A phenylalanine sits at the start of a helix, just after an aspartate and a serine, putting a large oily ring beside two small polar groups. It is the landmark of the site on our target, a carrier domain-containing protein from Eubacteriales. The binder is an antibody Fv with a heavy and a light chain.

Target sequence: MDEILKILEKIKPGVDFSKENNLIEDHILDSFEMIQLVSEISDIYQIDITPVDITPDNFRSATSIYAFILDHQPARI

Starting design: VH: QVQLVQSGAEVKKPGASVKVSCKAFGYTFTSYDIHWVRQAPGQGLEWVGWIYPYTGKTNYAQKFQGRVTMTRDTSISTAYMELSRLRSDDTAVYYCARAGLLHPELDIWGQGTMVTVSS VL: DIQMTQSPSSVSASVGDRVTIACRASESIRFFLNWYQQRPGKAPQLLIYAASILQSGVPSRFSGSGSGTDFTLTINSLQPEDFATYYCQQVYSKSPTFGGGTKLEIK

Computed backbone of the complex, before any changes:
Amino acid sequence: MDEILKILEKIKPGVDFSKENNLIEDHILDSFEMIQLVSEISDIYQIDITPVDITPDNFRSATSIYAFILDHQPARI
Amino acid sequence: QVQLVQSGAEVKKPGASVKVSCKAFGYTFTSYDIHWVRQAPGQGLEWVGWIYPYTGKTNYAQKFQGRVTMTRDTSISTAYMELSRLRSDDTAVYYCARAGLLHPELDIWGQGTMVTVSS
Amino acid sequence: DIQMTQSPSSVSASVGDRVTIACRASESIRFFLNWYQQRPGKAPQLLIYAASILQSGVPSRFSGSGSGTDFTLTINSLQPEDFATYYCQQVYSKSPTFGGGTKLEIK
Repeated sequence: MDEILKILEKIKPGVDFSKENNLIEDHILDSFEMIQLVSEISDIYQIDITPVDITPDNFRSATSIYAFILDHQPARI
Repeated sequence: QVQLVQSGAEVKKPGASVKVSCKAFGYTFTSYDIHWVRQAPGQGLEWVGWIYPYTGKTNYAQKFQGRVTMTRDTSISTAYMELSRLRSDDTAVYYCARAGLLHPELDIWGQGTMVTVSS
Repeated sequence: DIQMTQSPSSVSASVGDRVTIACRASESIRFFLNWYQQRPGKAPQLLIYAASILQSGVPSRFSGSGSGTDFTLTINSLQPEDFATYYCQQVYSKSPTFGGGTKLEIK
């Protein structure tokens, strides 16, 4: 969770992402920031993010992103 | 129903400026980026930049940095592109197009505005 | 900037043929690749986004595939209305770029 908040803050400084629940609907991230986020999540967590995974339900908050990662992340050692 | 309507053709001399408008209909203007793409006669498509109407944030192709300004007026759902210090190789059709935020797909295009720069 | 290379630059084919157009990126763009059709004298129209997803209203004879650097647009059972120029576009970087286009002529 804290790691996800750090990624978001790196992409867009000055936003308290722990309190934002509608990143897409409230226009907090633009399309380019979303692409950067997808790339960072894919690389850091080793997740194969497909086009159909990029939805508001999966990416609207740090909590949603965390749940998405847990559901799609390969087993860790 | 959903459409983008652009201003009419322009003829300009080298060194002048041009401002093209793009009015949105049938959707929430502030929820989508507006991209500007140009096409010189007989040539391919060239990306000029985008504006995010909700915030007014812009991003320009490096080639146009310093000569292009993209603005919008959210009260009339209209985006603008102004290109200054025109040269003959700026002669092109200029398109505006709407982009989705999640897959940046240019799904609705304006009809295009021909800008001719000649002495 | 990420360069997009399309091949071939032009192709002639008959109604009913299968046509394949290639697009190559100078570096990985994952699946952030769109395809557009431009008929003569008209604005471009979106065919495919995210490399493989058909835009609403696009006939199922169009398909897209690929990821990373190599992408393909395929038109099965070519129709007369498919006479157009086709462009790929990467939208991965903050400076999206188009391929040079492929002109499809129907014999």

Every structure and binding effect here is computed rather than measured. Residues are numbered sequentially along each chain, not by an antibody scheme. Each variant is made from, and compared with, the best design so far: the incumbent.

## Variant 1: light F32V

The sequence containing light F32V is predicted to bind the target more loosely. The original ring rests against target I35 and I54, and valine is probably too short to span them. The variant has no reliable modelled placement to check this against, and the starting design stays.

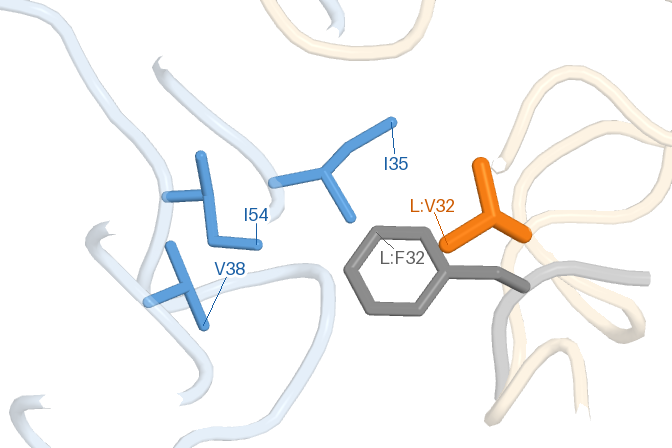
Light F32V near target I35, V38 and I54, with the old side chain gray, the new one orange and target residues blue. The close-ups each come from a single predicted structure, whose polar contacts are dashed; the text follows the consensus of the predictions, so the two can differ.

## Variant 2: heavy L102G and light Y92R

With heavy L102G and light Y92R, predicted recognition of the target is poorer. Heavy L102 nestles among target I24, M34, I54, T55 and P56, while light Y92 touches target I35 and hydrogen-bonds to S39. Glycine leaves no side chain to fill that hydrophobic patch, but the new complex is uncertain and either change could be responsible.

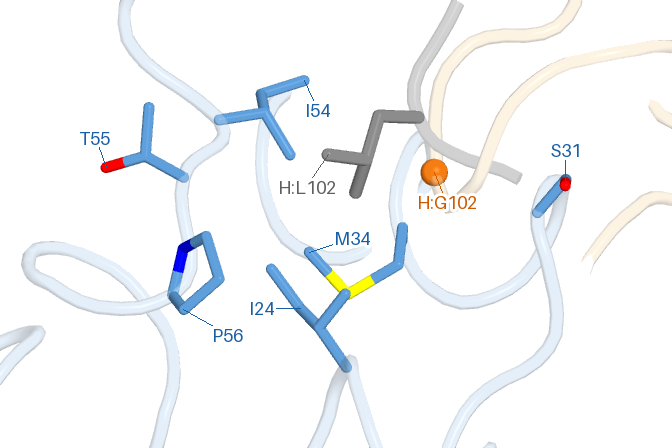
Heavy L102G among target I24, M34, I54, T55 and P56.

## Variant 3: heavy W50D and light K94F

Think of heavy W50D with light K94F as a large downgrade to predicted binding. Heavy W50 only grazes target D30 and F32, and light K94 lies against that same phenylalanine. An aspartate near target D30 might be repelled, though without a dependable structure or separate changes, the cause stays open.

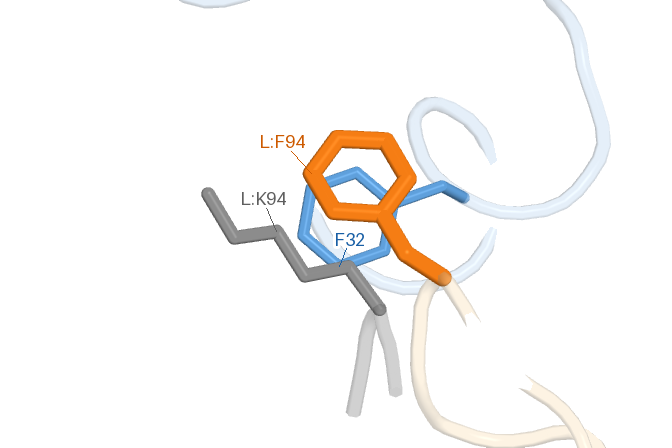
Light K94F beside target F32.

## Variant 4: light F32Y and K94S

The sequence containing light F32Y and K94S is predicted to bind more tightly, and it becomes the incumbent. The tyrosine keeps the contact with target I35 but gives up I54. Serine touches target F32 as lysine did, and heavy P104 now reaches that ring too. These modest shifts do not reveal which change supplies the gain.

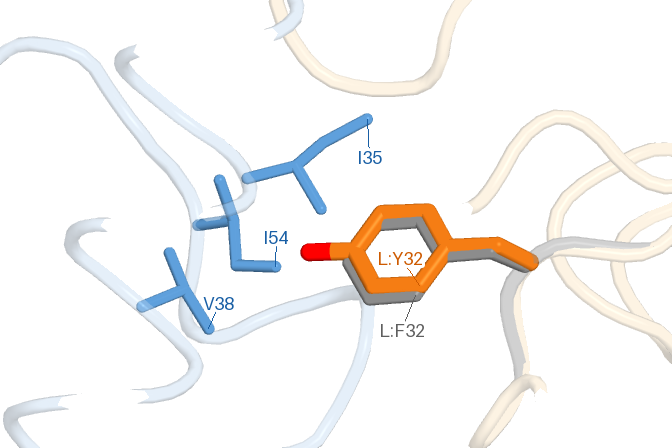
Light F32Y near target I35, V38 and I54.

## Variant 5: heavy P104E and light Y32H

In the variant with heavy P104E and light Y32H, modelled recognition is much poorer. Both original residues lean on target I35, and the proline also meets target F32. A charged glutamate and a smaller, more polar ring plausibly suit this oily surface badly, although no trustworthy arrangement emerges for the pair.

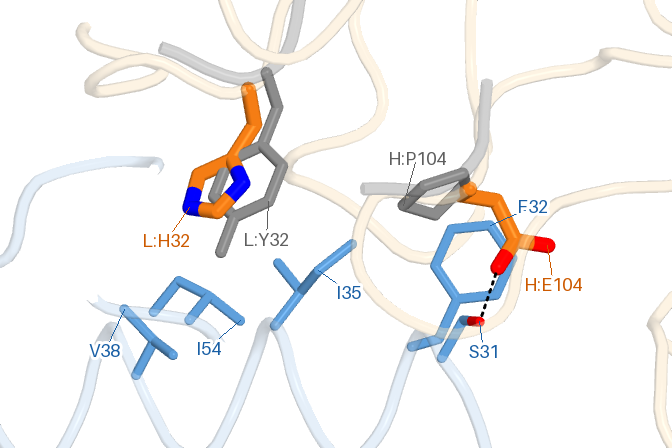
Heavy P104E and light Y32H near target S31, F32, I35, V38 and I54.

## Variant 6: heavy D33S and light Y92L

Heavy D33S with light Y92L amounts to a downgrade in expected binding. Heavy D33 hydrogen-bonds to target S31, and light Y92 bonds to target S39 while covering I35. Their replacements only brush these residues. The backbone of heavy G100 and L101 picks up bonds to target S31, apparently too little to compensate.

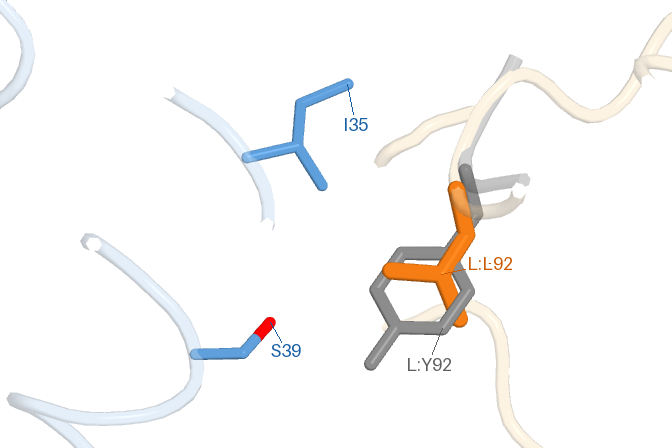
Light Y92L beside target I35 and S39.

## Variant 7: light S94E

The sequence containing light S94E is predicted to bind about as tightly as the incumbent, so serine stays. Glutamate still lies against target F32, although heavy W50 and P104 lose touch with that ring. The position seems tolerant of both extra length and negative charge.

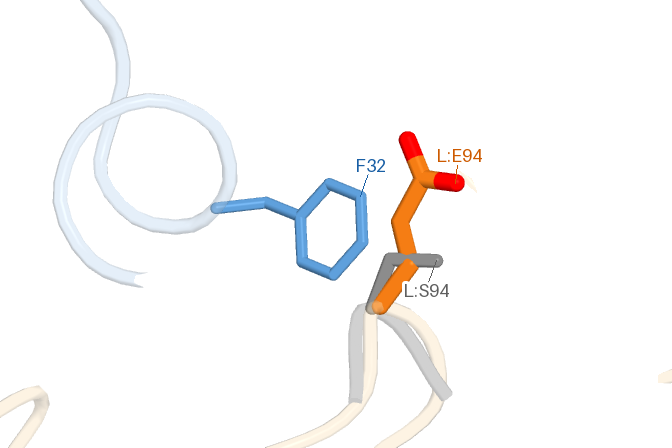
Light S94E beside target F32.

## Variant 8: heavy H103L

In the heavy H103L variant, predicted recognition is better, and the change is carried forward. Histidine touches target P51 and I54 and hydrogen-bonds to the P51 backbone. Leucine keeps only I54, and heavy-chain contacts with target S31 and F32 also drop away. The contacts alone do not explain the gain; perhaps a nonpolar side chain is cheaper to bury here.

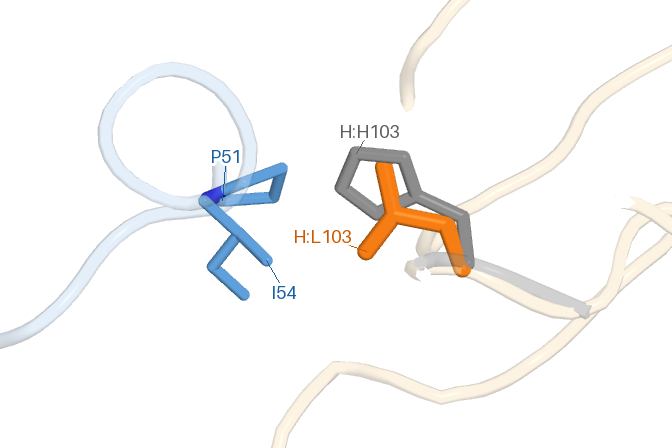
Heavy H103L near target P51 and I54.

## Variant 9: light Y32F

Think of light Y32F as a large downgrade to computed binding. Both rings rest on target I35, and heavy Y52 even gains a bond to the backbone of target H27. The change removes only a hydroxyl, so that group appears to matter, although no modelled contact shows why.

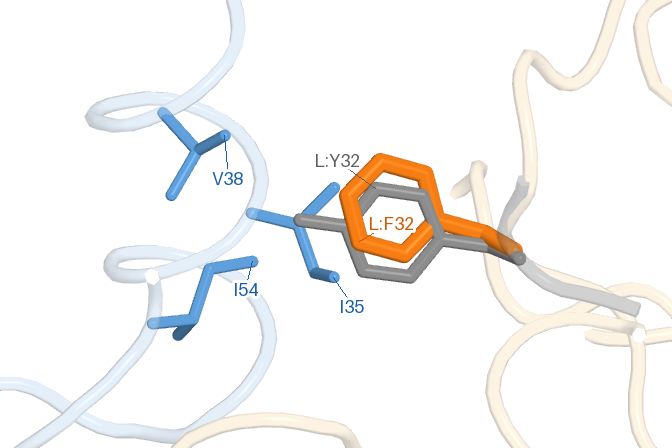
Light Y32F near target I35, V38 and I54.

## Variant 10: light R30N and F31V

The sequence containing light R30N and F31V is expected to bind far more loosely. Light R30 forms a salt bridge with target D43 and hydrogen bonds with S39 and S42, while light F31 covers target T50, P51 and I54. The variant cannot be placed with confidence, but losing both the positive charge and the broad ring is a likely cause.

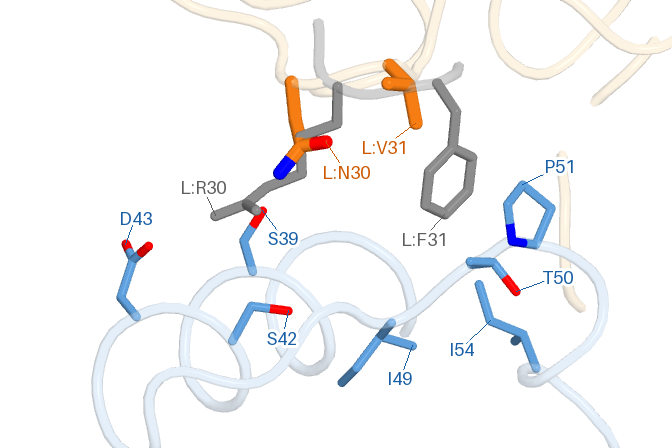
Light R30N and F31V near target S39, S42, D43, T50, P51 and I54.

## Variant 11: heavy P104S

With heavy P104S, predicted recognition is poorer. Proline sits against target I35, whereas serine only skims S31 and I35. The proline ring probably offers useful nonpolar surface, and its rigidity may also help hold the third heavy-chain binding loop in shape.

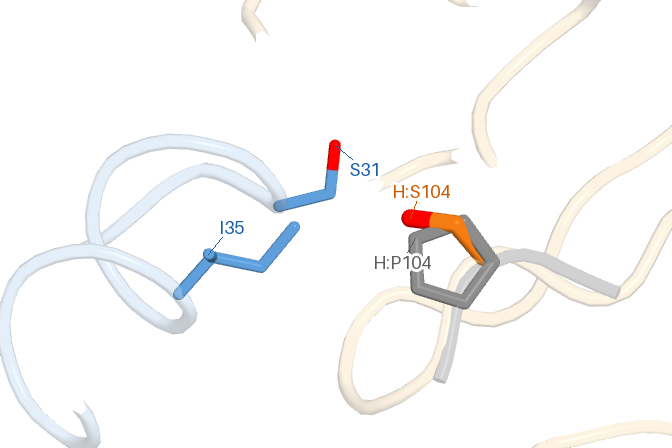
Heavy P104S beside target S31 and I35.

## Variant 12: heavy Y52D

Heavy Y52D is an upgrade to predicted binding and joins the incumbent. Like tyrosine, aspartate touches and hydrogen-bonds to target H27, but it no longer reaches target D30.

Its neighbours adjust: heavy W50 meets target D30, heavy Y54 meets target D26, and the heavy T30 backbone bonds to target H27. Heavy D33 loses its bond to target S31. A smaller side chain may let the surrounding loops settle closer.

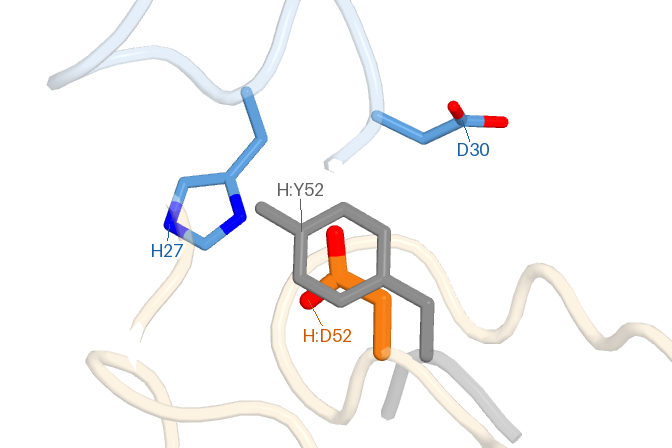
Heavy Y52D near target H27 and D30.

## Variant 13: heavy Y54K

The sequence containing heavy Y54K is modelled as binding more loosely. Lysine keeps tyrosine's contacts with target D26 and H27 and adds a bond to the D26 backbone. Heavy D33 gains bonds too, while light R30 loses one to target S39. The contacts give no clear explanation, though a flat ring may cover this spot better than a flexible chain.

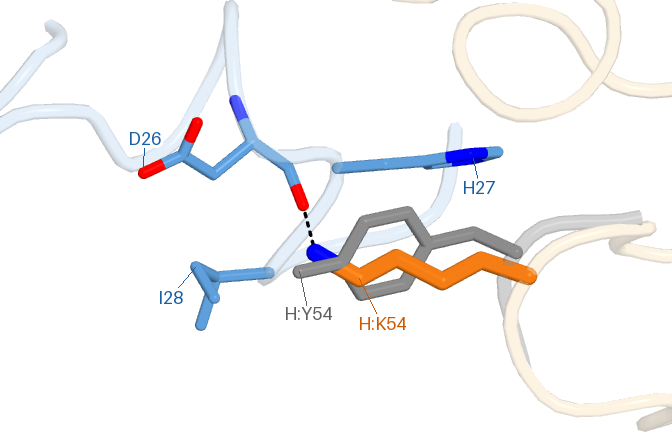
Heavy Y54K near target D26, H27 and I28, with the old binder laid onto the new pose.

## Variant 14: heavy D52S

In the heavy D52S variant, predicted recognition is intact, and aspartate stays. Serine gives up the hydrogen bond to target H27 and hardly reaches it, while heavy D33 and the heavy L101 backbone gain bonds to target S31. This suggests that replacing heavy Y52 helps more by removing bulk than by adding charge.

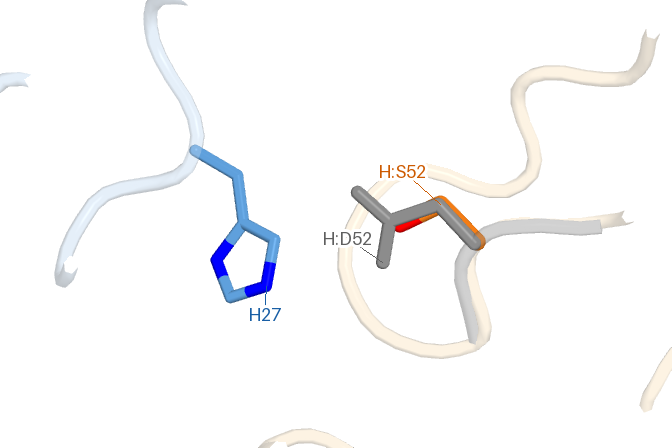
Heavy D52S beside target H27.

## Variant 15: heavy L101Y

Think of heavy L101Y as a neutral change for predicted binding. Leucine touches target H27; tyrosine also reaches target I24, D30, S31 and M34, and forms hydrogen bonds with S31 and the L29 backbone. A broader footprint does not automatically make a better design, and the incumbent keeps leucine.

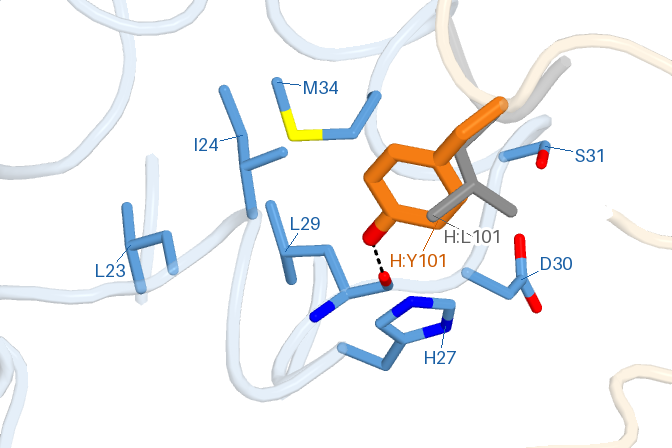
Heavy L101Y among target I24, H27, L29, D30, S31 and M34.

## Variant 16: light S93R and S94F

The sequence containing light S93R and S94F is predicted to bind with essentially unchanged tightness, so neither is kept. Light position 93 only grazes target F32 with either side chain, and phenylalanine at light 94 engages that ring less than serine does. Both positions appear to be peripheral.

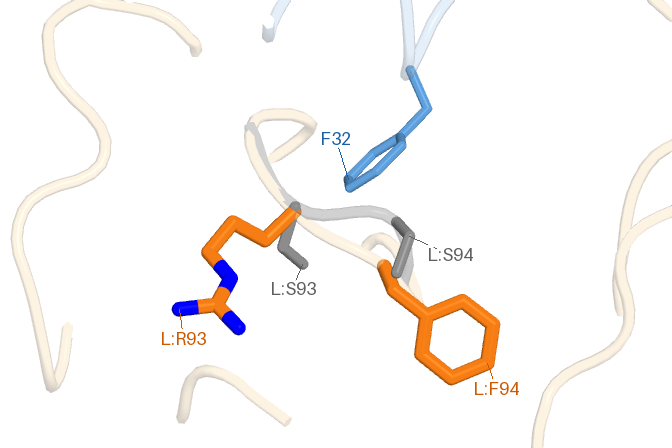
Light S93R and S94F near target F32.

## Variant 17: light Y32F alongside heavy D52

When light Y32F is made in the incumbent carrying heavy D52, predicted recognition is poorer. Phenylalanine keeps target I35 and adds V38, but light Y92 loses its bond to target S39 and heavy L102 loses touch with target M34. Tyrosine is thus preferred in two backgrounds, possibly through an indirect effect on how the loops sit.

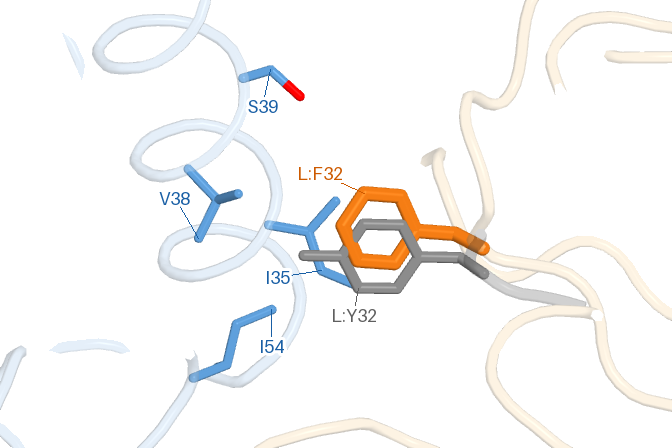
Light Y32F near target I35, V38, S39 and I54.

## Variant 18: heavy L101N and light F31I

Heavy L101N with light F31I is a large downgrade to expected binding. Asparagine loses leucine's contact with target H27 and only brushes S31. Isoleucine keeps target P51 but not T50 or I54, and light Y92 loses its bond to target S39. The missing ring is a reasonable suspect, though light F31 is never changed alone.

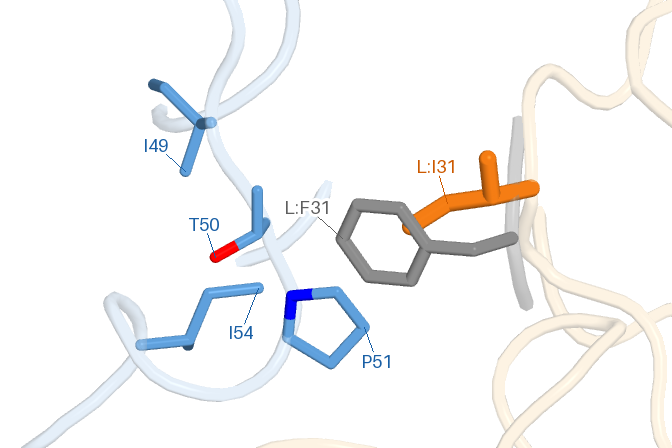
Light F31I near target I49, T50, P51 and I54.

## The overall best

Variant 12 finishes as the incumbent, with far better predicted binding than the start and a confidently modelled interface. It carries heavy Y52D and H103L, and light F32Y and K94S.

Final design: VH: QVQLVQSGAEVKKPGASVKVSCKAFGYTFTSYDIHWVRQAPGQGLEWVGWIDPYTGKTNYAQKFQGRVTMTRDTSISTAYMELSRLRSDDTAVYYCARAGLLLPELDIWGQGTMVTVSS VL: DIQMTQSPSSVSASVGDRVTIACRASESIRFYLNWYQQRPGKAPQLLIYAASILQSGVPSRFSGSGSGTDFTLTINSLQPEDFATYYCQQVYSSSPTFGGGTKLEIK

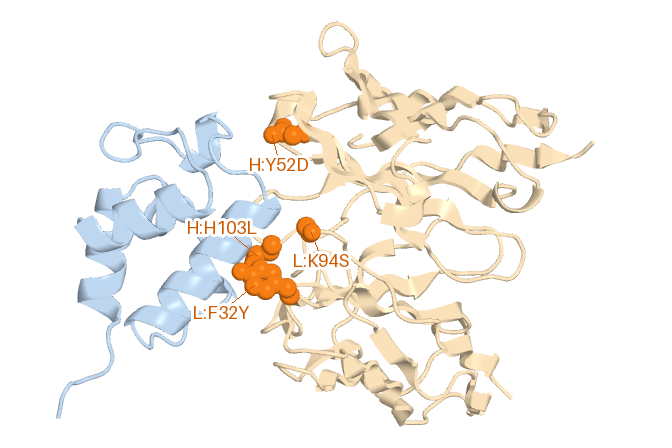
The final complex, with the target pale blue, the binder pale orange and side chains that differ from the start as orange spheres.

## What this target wants

The predictions favor rings and nonpolar side chains over target I35, P51 and I54. Single changes support tyrosine at light 32, proline at heavy 104 and leucine rather than histidine at heavy 103. Contacts and paired changes also point, less firmly, to leucine at heavy 102 and aromatic rings at light 31 and 92.

Around that core, the favored design matches the target's polar groups. Light R30 pairs with target D43, heavy K57 with target D30 and E33, and light Y92 hydrogen-bonds to target S39. Near target H27, the predictions prefer a small residue at heavy 52, either aspartate or serine, and tyrosine over lysine at heavy 54.

There is room to vary light 93 and 94, despite their place beside the conspicuous target F32, and heavy 101 accepts leucine or tyrosine. The predictions argue against shrinking the core side chains, putting polar residues at heavy 104, or removing the hydroxyl from light Y32.